The target is the putative Se/S carrier protein-like domain-containing protein from Paenibacillaceae.

Target sequence: MVETTILYLAALTKRNKISLEVRCVLIAFDSTQQALRAEMLLEYAEIEIDICPTPKQITAGCALSIHFPESDLLAVKEVITGEQVEIRGIFRRIEDRYEPIEL

Starting antibody Fv, numbered sequentially along each chain: VH: QVQLVQSGAEVKKPGSSVKVSCKASGGTLSSLLFNWVRQAPGQGLEWMGGIFPAIDRANYAQKFQGRVTITADKSTSTAYMELSSLRSEDTAVYYCARLVLLYVLFPNFKDVWGQGTTVTVSS VL: QSVLTQPPSASGTPGQRVTISCSGSSSNIGKNGLNWYQQLPGTAPKLLIYDFNKRQSGVPDRFSGSKSGTSASLAISGLQSEDEADYYCAAYDKSLKALVFGGGIKLTVL

The two are predicted to dock like this:
């Protein structure tokens, strides 16, 4: 159990590192089902995303968040609103803080 | 109460192409994910690809990559599917559909399917 | 060979309960939801069940869905002659980044 958890976290850490360097915008969720649905829709739309742990500064019901490049922000907004995906919010990472973005 | 109305039946020769249209009414094209699904006689349903018109992004099934082009015209609320290099096995009914992707939680939201367009490829 | 596997046919008599299966994998059913479609001859498919067990509006409550691991089932209780149709399961496959349909099953009501 401990060894398996360490391997899982290591895999997530590798993906988080890539996301933090390239993808500075994230979607937080209160529902795991909505997070999985958003992942599917954004992948279907061929938007490059990473699944990462939700930052501790963001209060959300789901431990996973979706990270994506700023250049795709308008496309992501269109998918989220058009498909009426339920989210906690969209946030831009600025240094060590997260700024909410209106839909 | 979105409705999808497709263009009429077509008879084509092998090697040619066909372009099927799908016009949305009773809603906006930019809020729809259009999918194209075909069904050969006596066969099952086969997803070909789809498009998010609002962001102008299409996704294609690997089987059809290189032969299918899916586009949308937001001004006319119309999506198009063009299949090239037609073969006899492309004989099928072609549907456009707004599919409830899994985990849709909207009250009263439904799949919407067009009536189908029969394409017959014969010499 | 469909990514989602369904038996090619099933049958029952009026009033019986029939269960139709759909087998997938961890890349589709195991991680994602699944829809069931009914197709009457000469018509477009009609959504019956979404997200494994949620009934679409207007669908009789004798239709129900369930999930077990990487498999899903559609049950039809109180079978009626108008239930004679083709039934398809459908899901999103994360590995293929594609929508996938099962091969379909022809239900005959005897």
């Amino acid at each position: 159990m401990v060894e398996t958890t360490i391997l899982y976290l290591a895999a997530l850490t590798k993906r988080n590192k890539i996301s933090l360097e390239v993808r500075c915008v994230l979607i937080a969720f209160d529902s795991t089902q909505q997070a999985l649905r958003a992942e599917m829709l954004l992948e279907y739309a061929e938007i490059e995303i990473d699944i990462c742990p939700t930052p501790k500064q963001i209060t959300a019901g789901c431990a996973l968040s979706i990270h994506f490049p700023e250049s795709d922000l308008l496309a992501v907004k269109e998918v989220i609103t058009g498909e009426q995906v339920e989210i906690r919010g969209i946030f831009r990472r600025i240094e060590d803080r997260y700024e909410p973005i209106e839909l | 109460q979105v409705q999808l109305v497709q263009s009429g039946a077509e008879v084509k020769k092998p090697g040619s192409s066909v372009k099927v249209s799908c016009k949305a009414s009773g809603g906006t094209l930019s809020s729809l994910l259009f999918n194209w699904v075909r069904q050969a006689p006596g066969q099952g349903l086969e997803w070909m690809g789809g498009i998010f018109p609002a962001i102008d992004r299409a996704n294609y099934a690997q089987k059809f990559q290189g032969r299918v082009t899916i586009t949308a015209d937001k001004s006319t609320s119309t999506a198009y599917m063009e299949l090239s290099s037609l073969r006899s096995e492309d004989t099928a009914v072609y549907y456009c559909a707004r599919l409830v992707l899994l985990y849709v939680l909207f009250p009263n939201f439904k799949d919407v399917w067009g009536q189908g367009t029969t394409v017959t490829v014969s010499s | 060979q469909s990514v989602l596997t369904q038996p090619p046919s099933a049958s029952g008599t009026p009033g019986q309960r029939v269960t139709i299966s759909c087998s997938g994998s961890s890349s589709n059913i195991g991680k994602n939801g699944l829809n069931w479609y009914q197709q009457l001859p000469g018509t477009a498919p009609k959504l019956l069940i979404y997200d494994f067990n949620k009934r679409q509006s207007g669908v009789p409550d004798r239709f129900s869905g369930s999930k077990s691991g990487t498999s899903a089932s559609l049950a039809i209780s109180g079978l009626q002659s108008e239930d004679e149709a083709d039934y398809y399961c459908a899901a999103y496959d994360k590995s293929l980044k594609a929508l996938v349909f099962g091969g379909g099953i022809k239900l005959t009501v005897l």

Every structure and change in binding described here is a prediction, and none is a measurement.

We begin with heavy N59->F. This CDR-H2 asparagine rests against target Y44 and hydrogen-bonds to its backbone. The variant is expected to be a far weaker binder, so the starting design remains the running best. No reliable bound structure emerges, but phenylalanine cannot supply that hydrogen bond and may be too bulky.

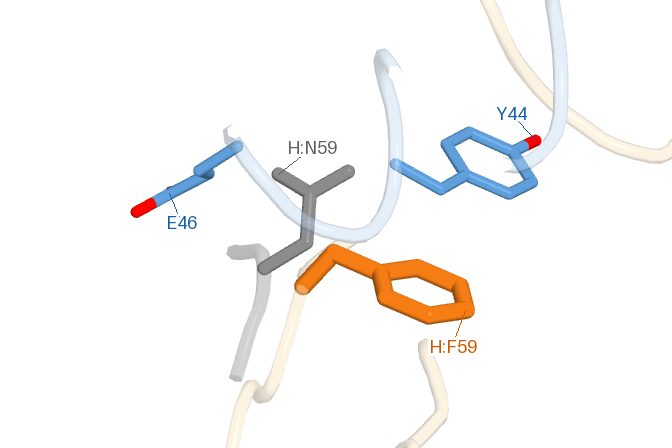
Heavy N59->F, with the old side chain gray, the new one orange, and target Y44 and E46 blue. These views use one predicted model apiece and draw its polar contacts as dashes; a bond that most other predictions lack is treated as absent in the text.

Next come heavy I55->T and heavy L102->N together. The isoleucine, in CDR-H2, lies against target A75 and E78, while the leucine, in CDR-H3, grazes target M40. We expect a much weaker binder and keep neither substitution. The antibody's placement is uncertain. Losing nonpolar surface may hurt, though we cannot separate the two effects.

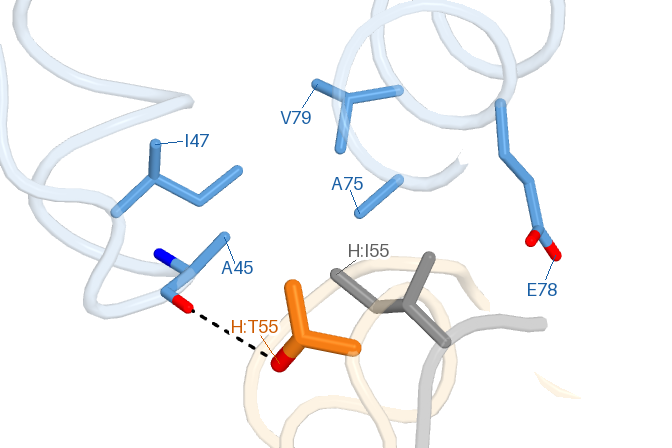
Heavy I55->T among target A75, E78 and V79.

Heavy Y103->W enlarges a CDR-H3 ring that sits on target Q33 and R37. Predicted binding is about the same, and the tyrosine stays. Tryptophan retains only the R37 contact, and heavy V104 loses its packing there, so the larger ring seems to add nothing.

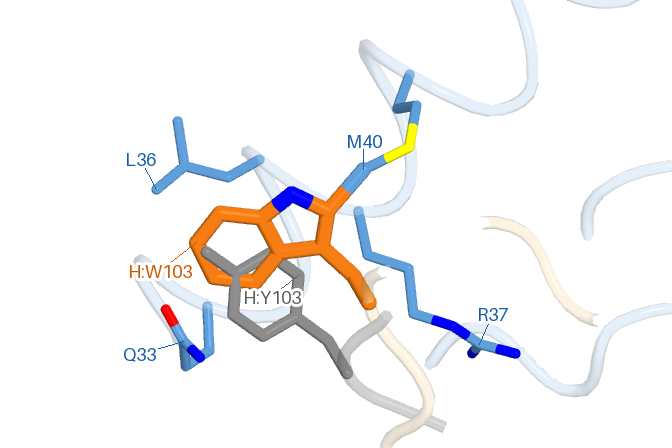
Heavy Y103->W beside target Q33 and R37.

With heavy I55->E, only the residue against target A75 and E78 changes. This is expected to be a far weaker binder, and it is dropped. There is no dependable structure to inspect, but a negative charge near target E78 is plausibly repelled. Both polar replacements fit a preference for a hydrophobic side chain here.

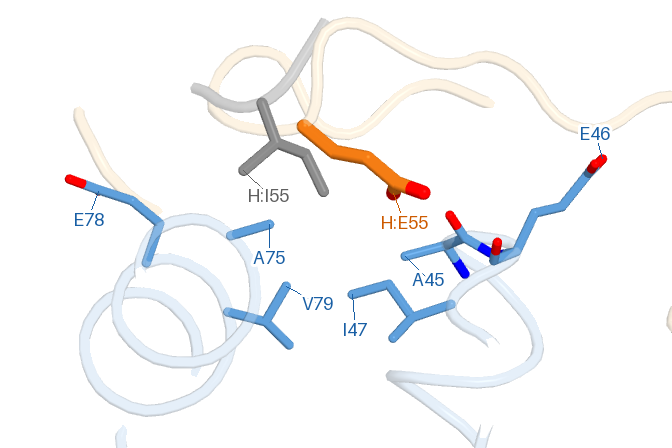
Heavy I55->E, overlaid on the earlier design's pose, near target A75, E78 and V79.

Now we pair heavy N59->V with light Y92->M. The asparagine holds the backbone of target Y44, and the CDR-L3 tyrosine leans on target M40. A much weaker binder is expected, leaving the running best unchanged. The bound geometry is unresolved. Valine, like phenylalanine, lacks a hydrogen-bonding side chain, although the light substitution could share the blame.

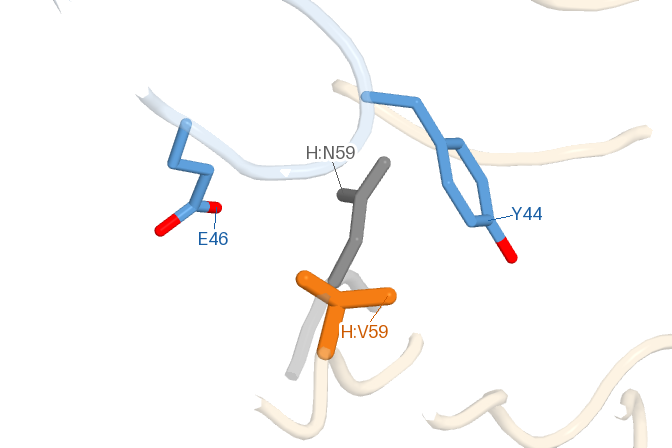
Heavy N59->V next to target Y44 and E46.

Light N32->Y changes a CDR-L1 residue that has no lasting contact with the target. The variant is expected to be a stronger binder and becomes the running best. The ring settles on target M40, and covering that nonpolar side chain probably helps. Light K31 also gains a salt bridge to target E39, while CDR-H3 trades some packing for a backbone hydrogen bond between heavy Y103 and target R37.

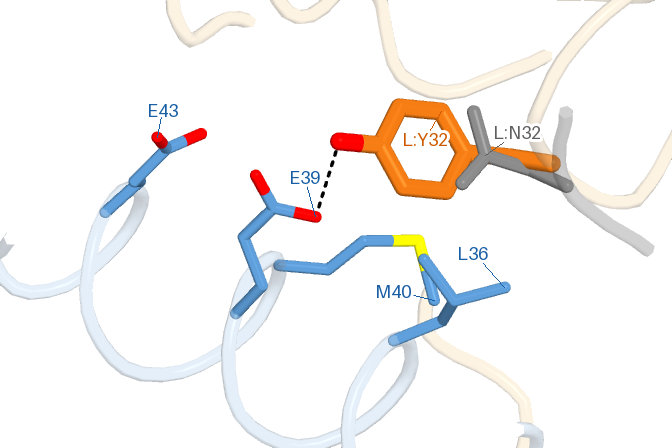
Light N32->Y with target L36, E39, M40 and E43.

On that background we make heavy F106->D and light Y92->W. The CDR-H3 phenylalanine lies against target Q84; the tyrosine touches target M40 and hydrogen-bonds to E43. We expect a stronger binder, and both substitutions go forward. Aspartate only brushes Q84, while tryptophan spans target M40 and Y44. Broader packing could help, as could a polar residue at the interface's edge, but neither can take the credit alone.

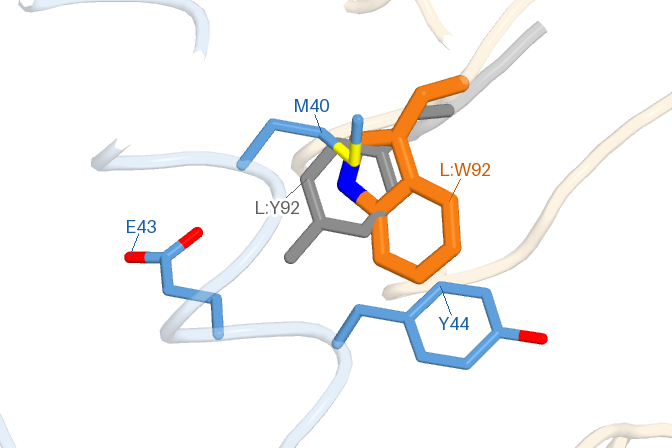
Light Y92->W facing target M40, E43 and Y44.

Heavy L102->G removes a side chain that now presses on target R37 and M40. The result is expected to be a far stronger binder, and it takes over as the running best. Glycine itself hardly meets the target, but heavy L101 exchanges target M40 for L41, heavy Y103 gains a backbone hydrogen bond to target Q34, and light W92 reaches target E43. Less bulk and more backbone freedom probably let the loop settle against the helix.

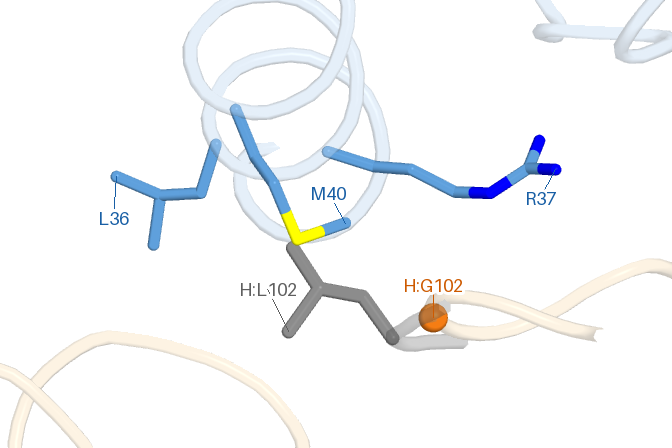
Heavy L102->G near target L36, R37 and M40.

Consider heavy Y103->G with heavy L105->N. The tyrosine contacts target Q33 and makes backbone hydrogen bonds to Q34 and R37; the leucine touches target E86. Expected binding is essentially unchanged, so neither is adopted. Glycine preserves the backbone bonds, and asparagine hydrogen-bonds to E86. The backbone at heavy 103 may matter more than the ring.

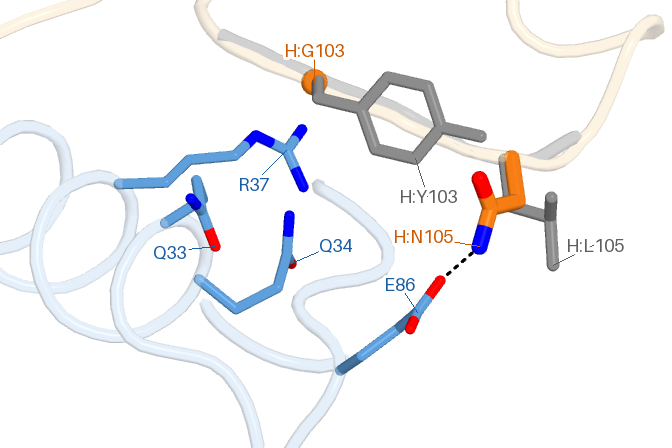
Heavy Y103->G and heavy L105->N with target Q33, Q34, R37 and E86.

Light K31->R alters the CDR-L1 partner in a salt bridge with target E39. We expect a comparable binder, and lysine remains. Arginine keeps the bridge and adds contact with target L36, while light W92 slips off target E43. Either positive side chain appears to serve.

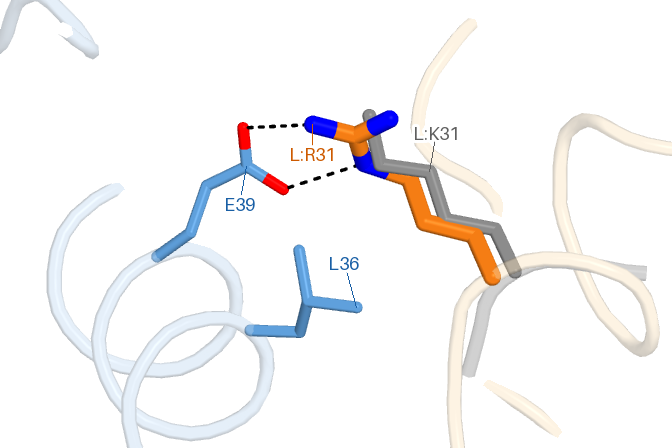
Light K31->R beside target L36 and E39.

In heavy V104->D, the original CDR-H3 valine only skims target R37, E83 and Q84. This variant is expected to be a far weaker binder and is set aside. Aspartate just grazes R37. Farther away, heavy W47 loses its packing on target Y44, heavy N59 its hydrogen bond there, and heavy A54 its contact with target E78. Perhaps a charge near E83, costly to strip of water, shifts the whole interface.

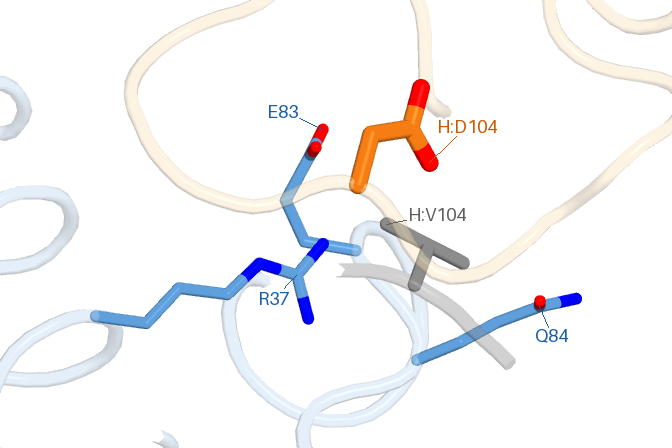
Heavy V104->D among target R37, E83 and Q84.

Taken alone, heavy L105->N replaces the leucine resting on target E86. The prediction is for neither a stronger nor a weaker binder, so leucine stays. Here asparagine scarcely reaches E86, suggesting that this contact contributes little.

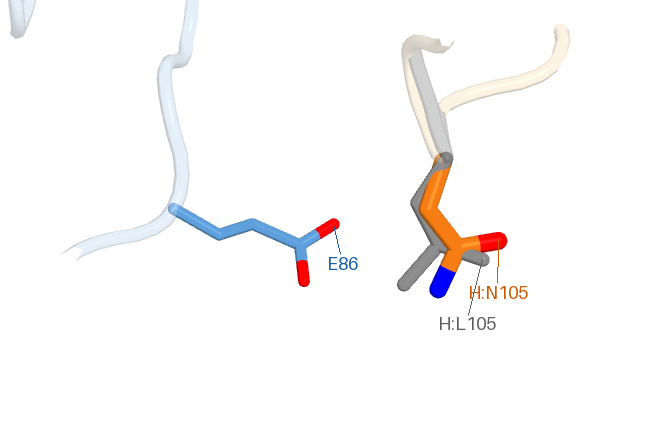
Heavy L105->N next to target E86.

Heavy R57->Y and heavy F109->H arrive together. The CDR-H2 arginine forms a salt bridge with target D72 and hydrogen-bonds to the E46 backbone; the CDR-H3 phenylalanine covers target E83 and Q84. A weaker binder is expected, and the running best holds. Tyrosine lies on target A45 and E46 and hydrogen-bonds to the latter, while histidine touches E83 and hydrogen-bonds to Q84. These contacts apparently fail to replace the salt bridge, the nonpolar ring, or both.

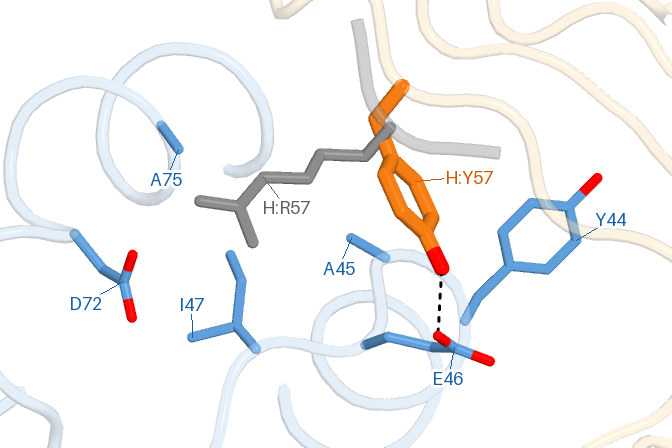
Heavy R57->Y with target A45, E46 and D72.

Heavy F109->S changes just the ring over target E83 and Q84. We expect a weaker binder and retain phenylalanine. Serine makes no persistent contact, and although heavy R98 gains a salt bridge with E83, the lost packing seems to count for more.

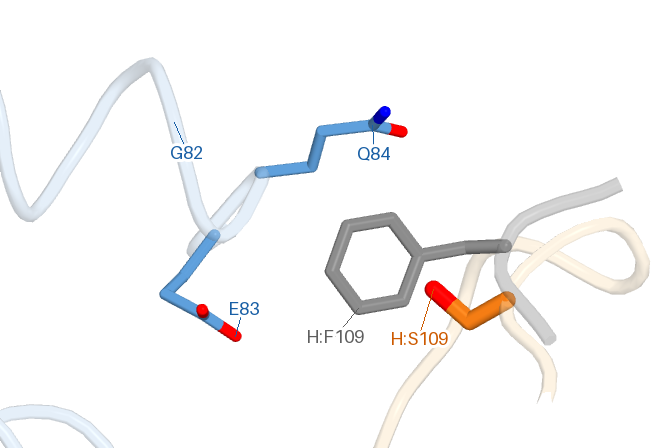
Heavy F109->S near target G82, E83 and Q84.

Light W92->Y restores the original residue where tryptophan now touches target M40, E43 and Y44. Predicted binding hardly moves, and tryptophan stays. Tyrosine keeps only M40, and Y44 loses its hydrogen bond with heavy N59 and its packing with heavy L101. Either ring seems adequate. That hints at a role for heavy F106->D in the earlier gain, though the background has since changed.

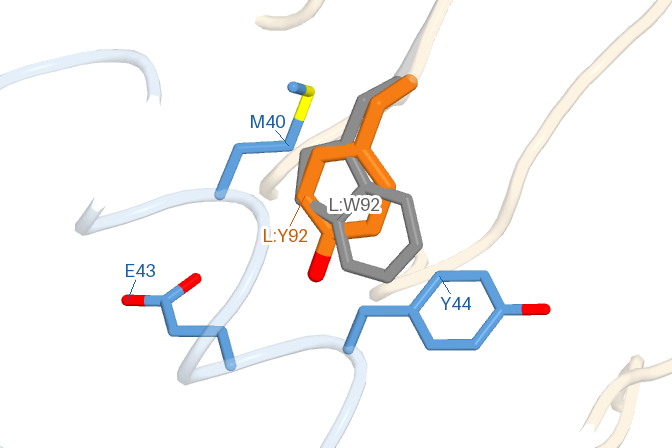
Light W92->Y facing target M40, E43 and Y44.

Light Y32->L replaces the ring lying across target L36, E39 and M40. This is expected to be a similarly strong binder, and it is not carried forward. Leucine covers target L36, R37 and M40, so hydrophobic coverage probably matters more than aromaticity.

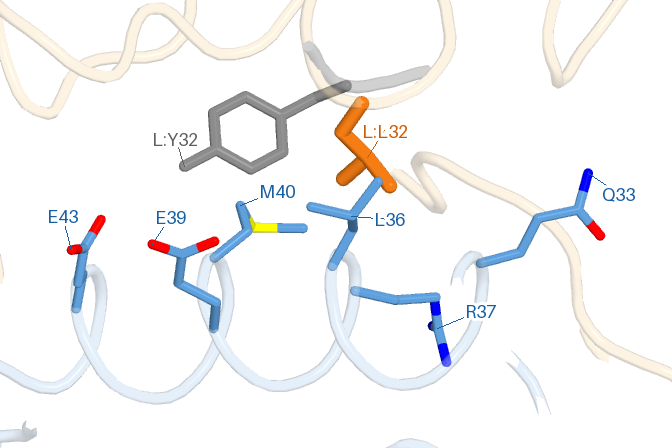
Light Y32->L alongside target L36, R37, E39 and M40.

Heavy Y103->Q returns us to the tyrosine on target Q33, with its backbone bonds to Q34 and R37. We expect about the same binding and keep the running best. Glutamine holds Q33 and the backbone bond to Q34, adds a side-chain bond to Q34, and loses the one to R37. As with tryptophan and glycine, side-chain identity appears to matter little.

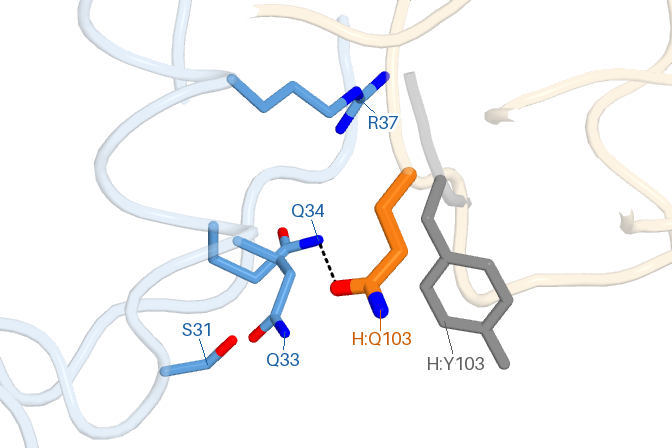
Heavy Y103->Q with target Q33, Q34 and R37.

The best design overall carries light N32->Y, light Y92->W, heavy L102->G and heavy F106->D. Its interface is modelled with confidence, and it is expected to be a far stronger binder than the start.

Final sequence: VH: QVQLVQSGAEVKKPGSSVKVSCKASGGTLSSLLFNWVRQAPGQGLEWMGGIFPAIDRANYAQKFQGRVTITADKSTSTAYMELSSLRSEDTAVYYCARLVLGYVLDPNFKDVWGQGTTVTVSS VL: QSVLTQPPSASGTPGQRVTISCSGSSSNIGKYGLNWYQQLPGTAPKLLIYDFNKRQSGVPDRFSGSKSGTSASLAISGLQSEDEADYYCAAWDKSLKALVFGGGIKLTVL

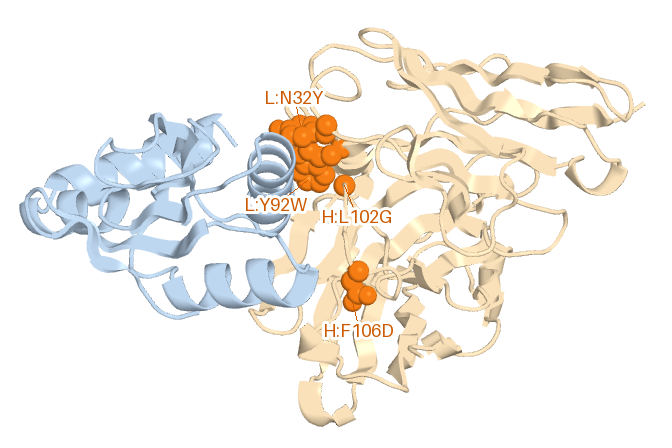
The final complex, with the target pale blue, the binder pale orange, and side chains that differ from the start as orange spheres.

So what does this target want? The predictions favor enclosing target Y44 with heavy L33, W47, F52 and L101, supported by hydrogen bonds from heavy N35 and N59. They favor a hydrophobic residue at heavy 55, a nonpolar ring at heavy 109, and probably arginine at heavy 57, facing target D72. Around target M40, they favor tyrosine or leucine at light 32 and an aromatic at light 92, with positive charges at light 31 and 94 meeting the acidic patch of target E39 and E43.

In CDR-H3, the predictions favor glycine at heavy 102, accommodate aspartate at heavy 106, and allow variety at heavy 103 and 105. They argue against hydrophobic replacements for heavy N59, a small polar residue at heavy 109, and negative charge at heavy 55 or 104, even though the valine at the latter hardly meets the target.